# Side-chain substitutions in a minibinder against a phage tail protein

Target, a tail protein (possibly a single domain) from an uncultured Caudovirales phage: MSAATFHVDLRAAFRTRLATLAGLPAIAYEGKVADPKVGTPWISESMRPISSTVMATGLGGTISHVTMATLTLHYPSGAGTLTLETMAGLLMEHFRPGTVLAYESAGAVVTKVERTGLIQEPDWINGTVIVTLIGHTVN

Starting design, a 73-residue minibinder: DRELEEALERFRRRVRGREDARERVEAIKELYREVGDPRKVVQFLQIYEFIVGEVPISIENFAKYIRLFLRSN

The predicted pose of the binder on its target:
């Protein structure tokens, strides 16, 4: 696994897994302009590298990479929480711990999935699913 | 070769008591037959040991991770 392409391929691996879940609202991917329409649910996606740790074992070393992917659900205010909570549950099951993500030569395993409480805004109620990933590169 | 034997011993301890322990051992033997390089097997076993310390990975996902390792190495 090449360190030069790992993060690019990891992002693709996450999005590939995400795309296999049917019925998702429109997704605004990180770095793209989002133009949400009030009244229409949408998801924002982002990915944050957390750490890269050299494993203290022989053979020149393996680097363990921890990454957090977030999916923020934006649902219209005033219609209750059921549809948001239902979607959050589907996402958490889709990315349950032990799930393998793959794209090209990059692979990662989901180590944790968690979610935030809800945040009420004038037009939106929001909740976030946080997916923690571990992948490895070798020297 | 001592390094491989140590890694295999740690792997066997990690999978001891699982219903699928034999399948996991056979998957590692198959990995070795395919790569023919004990260093690659040691690298994979180190990655596996780190992963299972965090989550219980299924035999199906273990096999998938082996294929990803082969593709990248």
């Amino acid at each position: 696994m090449s360190a030069a392409t790992f993060h690019v391929d990891l992002r693709a691996a996450f999005r590939t897994r995400l795309a296999t879940l049917a019925g998702l609202p429109a997704i605004a991917y990180e770095g793209k302009v989002a133009d949400p329409k009030v009244g229409t649910p949408w998801i924002s996606e982002s990915m944050r590298p957390i750490s890269s740790t050299v494993m203290a074992t022989g053979l020149g070393g393996t680097i363990s990479h921890v990454t957090m992917a977030t999916l923020t659900l934006h649902y219209p205010s005033g219609a209750g929480t059921l549809t948001l909570e239902t979607m959050a549950g589907l996402l958490m099951e889709h990315f349950r711990p032990g799930t393998v993500l793959a794209y090209e030569s990059a692979g990662a395993v989901v180590t944790k999935v968690e979610r935030t409480g809800l945040i009420q805004e004038p037009d939106w109620i929001n909740g976030t699913v946080i997916v923690t990933l571990i992948g490895h590169t070798v020297n | 070769d001592r390094e491989l034997e140590e890694a295999l011993e740690r792997f066997r301890r990690r999978v001891r008591g699982r219903e699928d322990a034999r399948e996991r051992v056979e998957a590692i033997k198959e990995l070795y037959r395919e790569v023919g390089d004990p260093r690659k097997v040691v690298q994979f076993l180190q990655i596996y040991e780190f992963i299972v310390g965090e989550v219980p990975i299924s035999i199906e996902n273990f096999a998938k991770y082996i294929r990803l390792f082969l593709r990248s190495n």

The site consists of target strands and their flanking loops. Binder helix 3 lies against the target's Met55, Leu59, Thr62, Ser64, Ile134 and His136. The following loop meets target Val109 and Thr111, and helix 4 runs along the stretch from target Gly98 to Val109.

However plausible they look, all structures and binding effects described here are computed, not measured. Each mutant is built from, and compared with, the template: the best design up to that point.

## Helix 3 and helix 4 contacts

If Q43F and I47H are made, the binder is predicted to bind more weakly. In the template, binder Gln43 grazes target Leu59, while binder Ile47 rests against target Thr62 and His136. The mutant has no reliable docked position. A polar histidine may suit that patch less well than isoleucine, though the bulky phenylalanine could also be responsible.

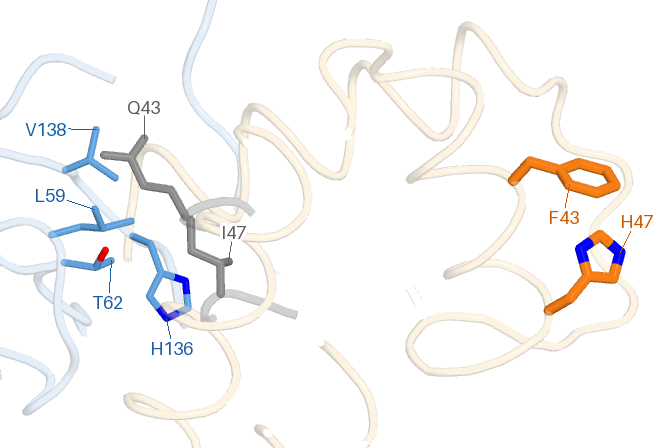
I47H and Q43F, laid onto the template's pose near target Leu59, Thr62, His136 and Val138, with old side chains gray, new ones orange and target residues blue. Dashes in these pictures mark polar contacts in a single prediction; the text follows the consensus of the predictions, so the two can differ.

In the prediction, F50L with R71K appears to compromise binding. Binder Phe50 covers target Met55, Ser64 and Ile134, and binder Arg71 hydrogen-bonds to the backbone of target Glu104. Both replacements have less reach, but the mutant's placement is too uncertain to show which contact suffers.

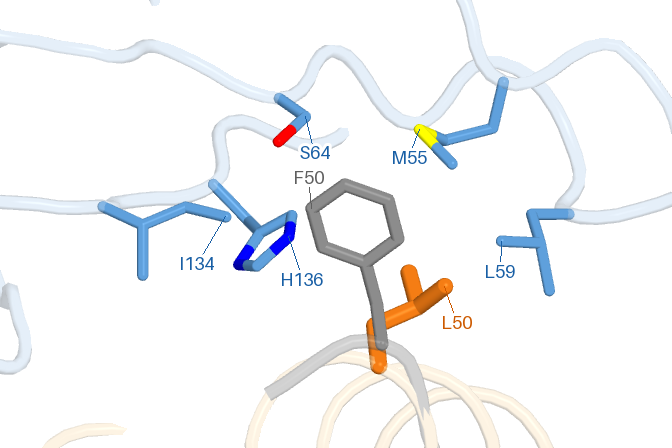
F50L beside target Met55, Ser64, Ile134 and His136.

The predicted result of V42G with I47K is poorer binding, with no settled arrangement of the complex. Glycine removes the binder side chain that touches target Leu59 and tends to destabilize helices. Lysine brings a charge to where binder Ile47 meets target Thr62 and His136. Either could be costly.

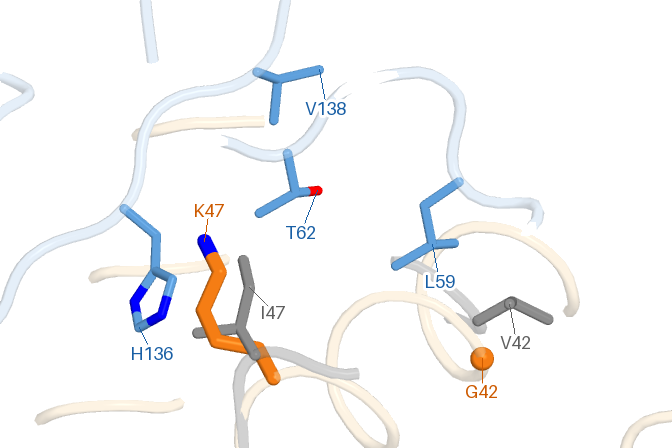
I47K and V42G near target Leu59, Thr62, His136 and Val138.

If E54Q and Y65F are made, weaker binding is expected. Binder Glu54 only brushes target Thr111, whereas binder Tyr65 lies on target Gly107 and Val109. Phenylalanine keeps the ring, so the missing hydroxyl may matter, but the mutant cannot be placed well enough to tell.

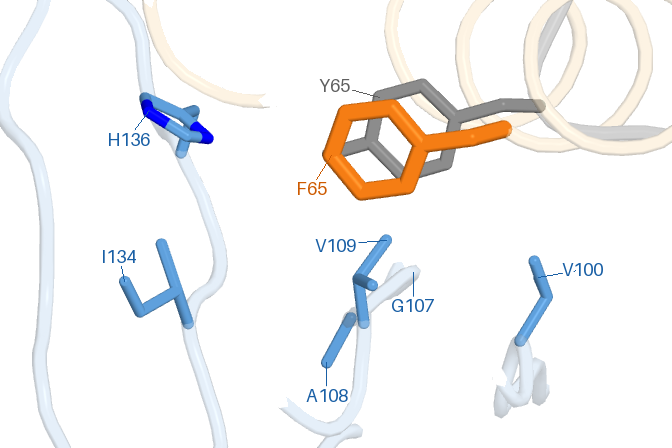
Y65F near target Gly107, Val109 and His136.

As modelled, D37N with R71K appears to compromise binding, and the docking is again uncertain. Binder Asp37, in a loop, has no lasting target contact. R71K is now common to two weaker mutants, which suggests that lysine substitutes poorly for arginine's branched hydrogen-bonding group at target Glu104, although it is never tested alone.

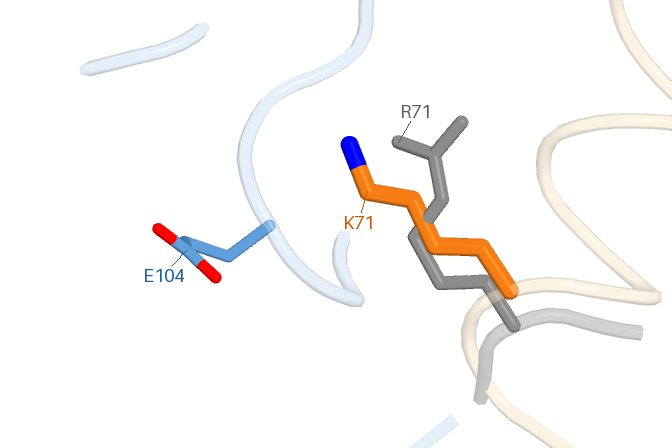
R71K beside target Glu104.

## Helix 4 and the preceding loop

For E3R with L68I, the prediction is essentially unchanged binding. Position 3, in binder helix 1, loses its faint contact with target Leu59. Binder Ile68 keeps leucine's contact with target Ala102 and adds Gly107, while binder Ser72 gains a hydrogen bond to the backbone of target Ser105. These additions bring no net advantage, and the template stays.

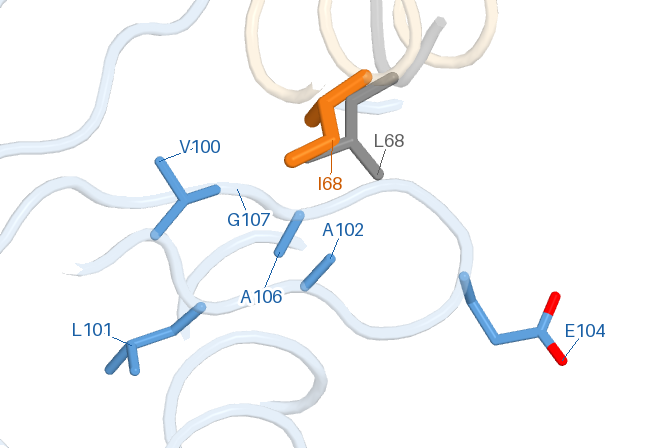
L68I near target Val100, Ala102 and Gly107.

If V55Q and S72T are made, the binder is predicted to bind far more weakly. Binder Val55, in the loop, sits against target Thr111. Binder Ser72 touches target Ser105 and shares a backbone-to-backbone hydrogen bond with target Met1. No dependable complex emerges, perhaps because glutamine is too long and polar for the loop contact or because threonine crowds the end of helix 4.

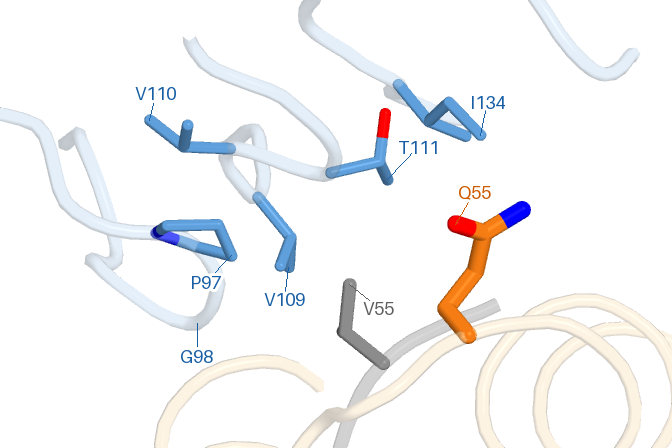
V55Q near target Gly98, Val109 and Thr111.

On its own, S72I appears to compromise predicted binding and leaves the binder's position unresolved. Isoleucine retains the backbone groups that bond to target Met1, so the likely cause is a large, branched, nonpolar side chain next to target Ser105.

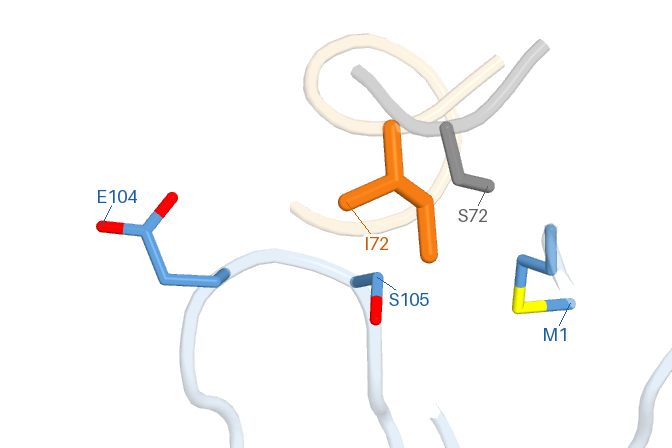
S72I beside target Met1, Glu104 and Ser105.

The computed result of E3D with Y65N is much poorer binding, with no trustworthy placement. Binder Glu3 makes only a glancing contact with target Leu59. Asparagine at binder position 65 removes the ring that covers target Gly107 and Val109, making it the more likely cause.

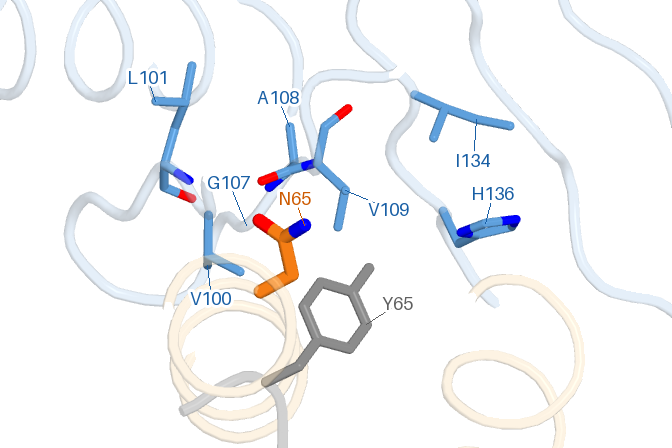
Y65N, laid onto the template's pose, near target Gly107, Val109 and His136.

If I47S and I57L are made, far weaker binding is expected, and the model finds no convincing complex. Serine is probably too small and polar to replace binder Ile47 against target Thr62 and His136. Binder Ile57, which touches target Val109 from the loop, changes shape but stays hydrophobic.

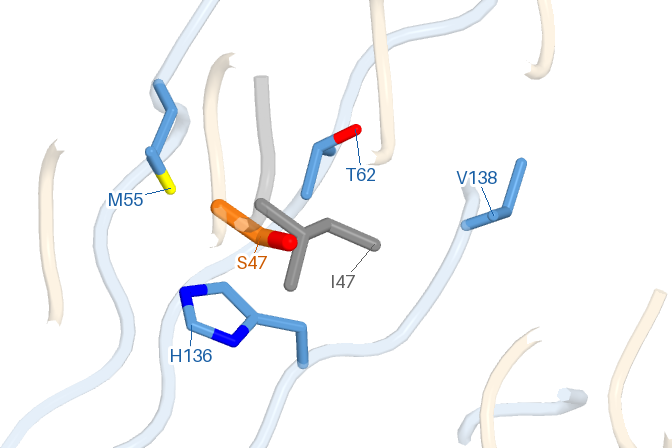
I47S near target Met55, Thr62, His136 and Val138.

In the prediction, I57L with L68V appears to boost binding. Binder position 57 shifts its contact from target Val109 to Gly98. Binder Val68 keeps target Ala102 and adds Gly107, and binder Lys64 gains a hydrogen bond to the backbone of target Val100. The shorter valine may let helix 4 settle closer, though the substitutions share the credit. Since leucine is tolerated at 57 here, I47S probably explains the previous loss. This mutant becomes the template.

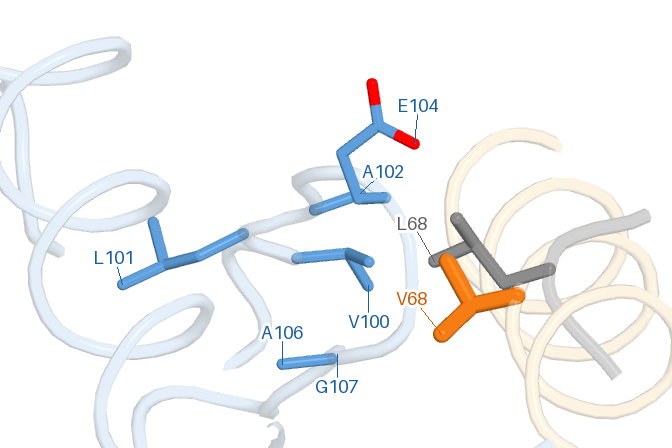
L68V near target Val100, Ala102 and Gly107.

## The helix 3 face and position 68

The predicted result of Q43M with V68A is much poorer binding. Binder Met43 keeps glutamine's contact with target Val138 and adds Leu59. Binder Ala68, however, only skims target Ala102, Ala106 and Gly107, where valine sits firmly against Ala102 and Gly107. Underfilling this spot is a plausible cause, although methionine is not cleared.

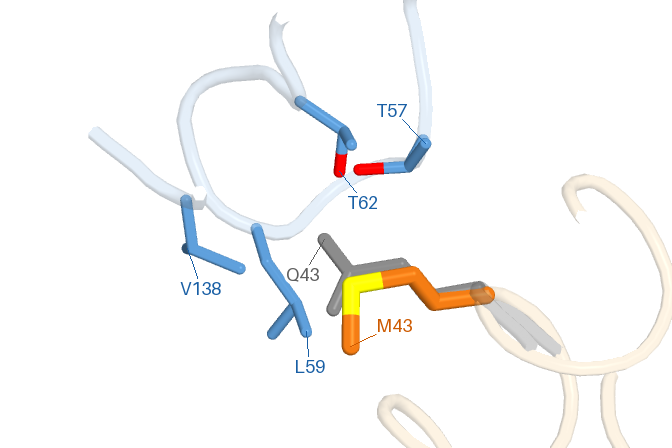
Q43M near target Leu59, Thr62 and Val138.

If F50E is made, the binder is predicted to bind better. In this template, binder Phe50 contacts only target Ile134. Glutamate keeps that contact, reaches target Met55 and hydrogen-bonds to target Ser64 and His136; binder Ser72 also comes against target Met1. The gain likely arises because the side chain's carbons cover the nonpolar rim while its carboxylate pairs with polar groups that phenylalanine cannot satisfy. F50E is carried forward.

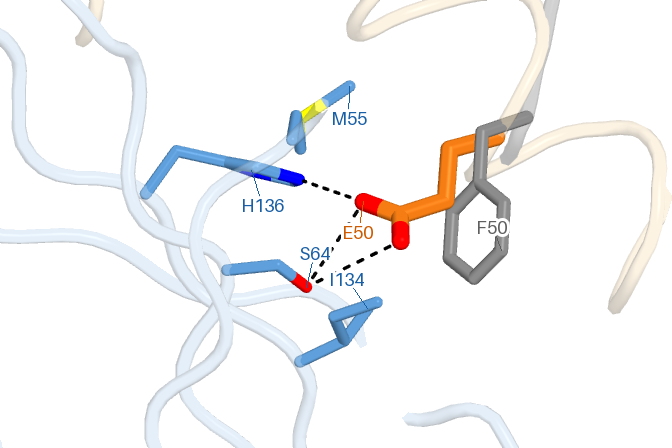
F50E among target Met55, Ser64, Ile134 and His136.

As modelled, E3L with V68M appears to compromise binding. Binder Leu3 is as marginal at target Leu59 as glutamate. Binder Met68 touches target Ala102, Ala106 and Gly107, where valine in this template touches only Gly107, but binder Lys64 now lies near the like-charged target Arg17. That repulsion, or the cost of ordering a flexible methionine, may outweigh the wider contact.

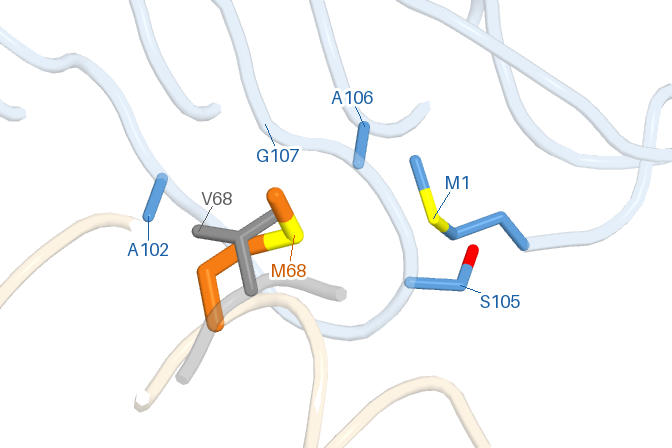
V68M near target Ala102, Ala106 and Gly107.

## Position 50, the end of helix 3 and helix 2

For V35T with E54Q, the prediction is improved binding, and both enter the template. Binder position 35, in helix 2, stays away from the target, and binder Gln54 rests on target Thr111 just as glutamate does. The contacts do not explain the gain. The result does cast suspicion on Y65F in the earlier pairing with E54Q, although the template differs.

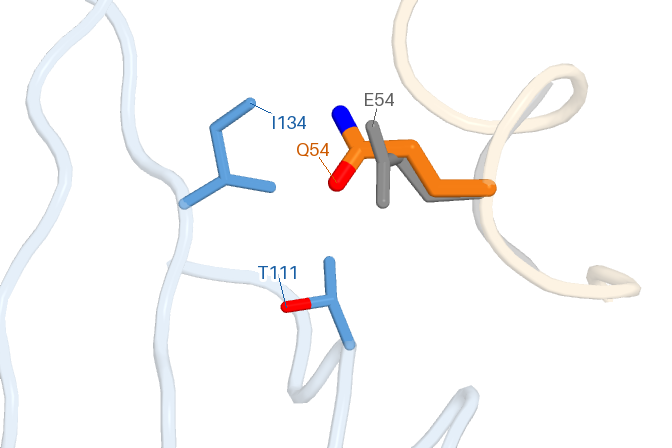
E54Q beside target Thr111 and Ile134.

If E50K is made, weaker binding is expected. Binder Lys50 still touches target Ile134 but loses Met55 and the hydrogen bonds to target Ser64 and His136. A regained contact between binder Leu57 and target Gly98 does not compensate. The pocket appears to favor a hydrogen-bond acceptor over a long, positively charged side chain.

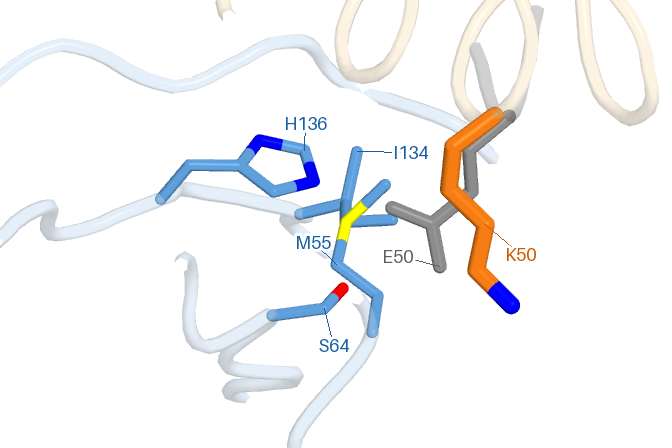
E50K among target Met55, Ser64, Ile134 and His136.

In the prediction, I28A with G53K appears to compromise binding. Neither binder position, in helix 2 and helix 3 respectively, holds a target contact before or after. Binder Leu57 gains target Gly98 and binder Ser72 bonds to the backbone of target Ser105, so the contacts do not account for the loss. Alanine may loosen the binder's core, or lysine may disturb a helix end suited to glycine.

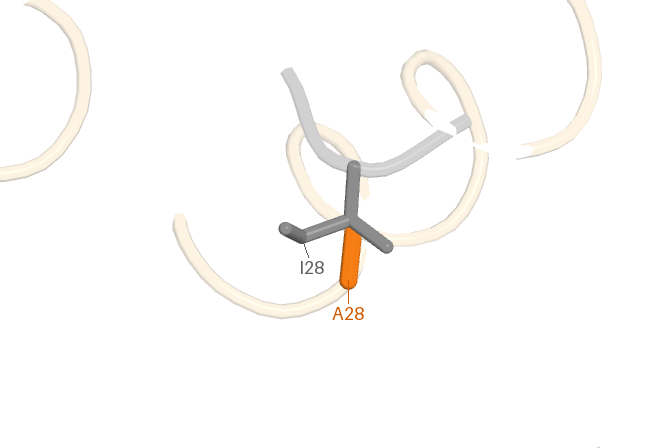
I28A, with no target residue close enough to be drawn.

## The resulting design and what the site favors

The best design carries V35T, F50E, E54Q, I57L and L68V: DRELEEALERFRRRVRGREDARERVEAIKELYRETGDPRKVVQFLQIYEEIVGQVPLSIENFAKYIRVFLRSN

It is predicted to bind far better than the starting design, and its interface is modelled with confidence.

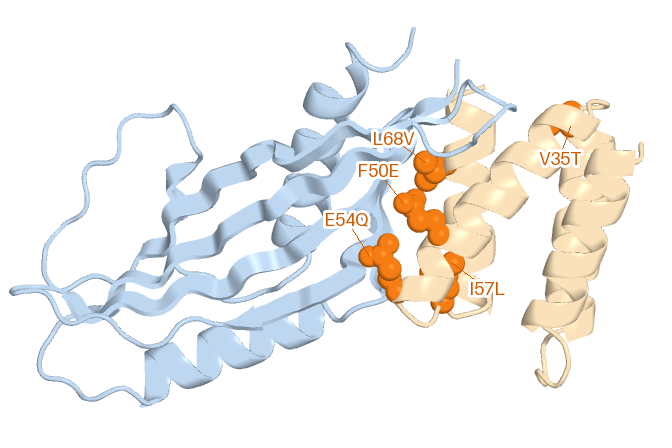
The final complex, with the target pale blue, the binder pale orange and side chains that differ from the start as orange spheres.

On binder helix 3, the predictions favor glutamate at position 50, bonded to target Ser64 and His136, over phenylalanine or lysine. Nonpolar side chains surround it: binder Ile47 against target Thr62 and His136, Ile51 against target Val109 and His136, and the loop's Val55 against target Gly98 and Thr111.

On helix 4, they favor keeping binder Tyr65, which in the final model lies on target Ala108 and Val109 and hydrogen-bonds to His136. Binder Asn61, Lys64 and Arg71 bond to the target backbone at Gly98, Val100 and Glu104, respectively, and Arg71 also forms a salt bridge with Glu104. A small serine suits binder position 72. Valine at 68 and leucine at 57 are favored as a pair, though neither is among the final model's firm contacts.

The predictions argue against lysine at binder position 50 and isoleucine at 72. From paired substitutions, and so less firmly, they also discourage polar residues at 47 or 55, replacing Tyr65 or Arg71, and alanine or methionine at 68. Additional contacts alone do not ensure better predicted binding; the clearest gain comes from matching the target's polar groups while keeping the nonpolar surface beside them covered.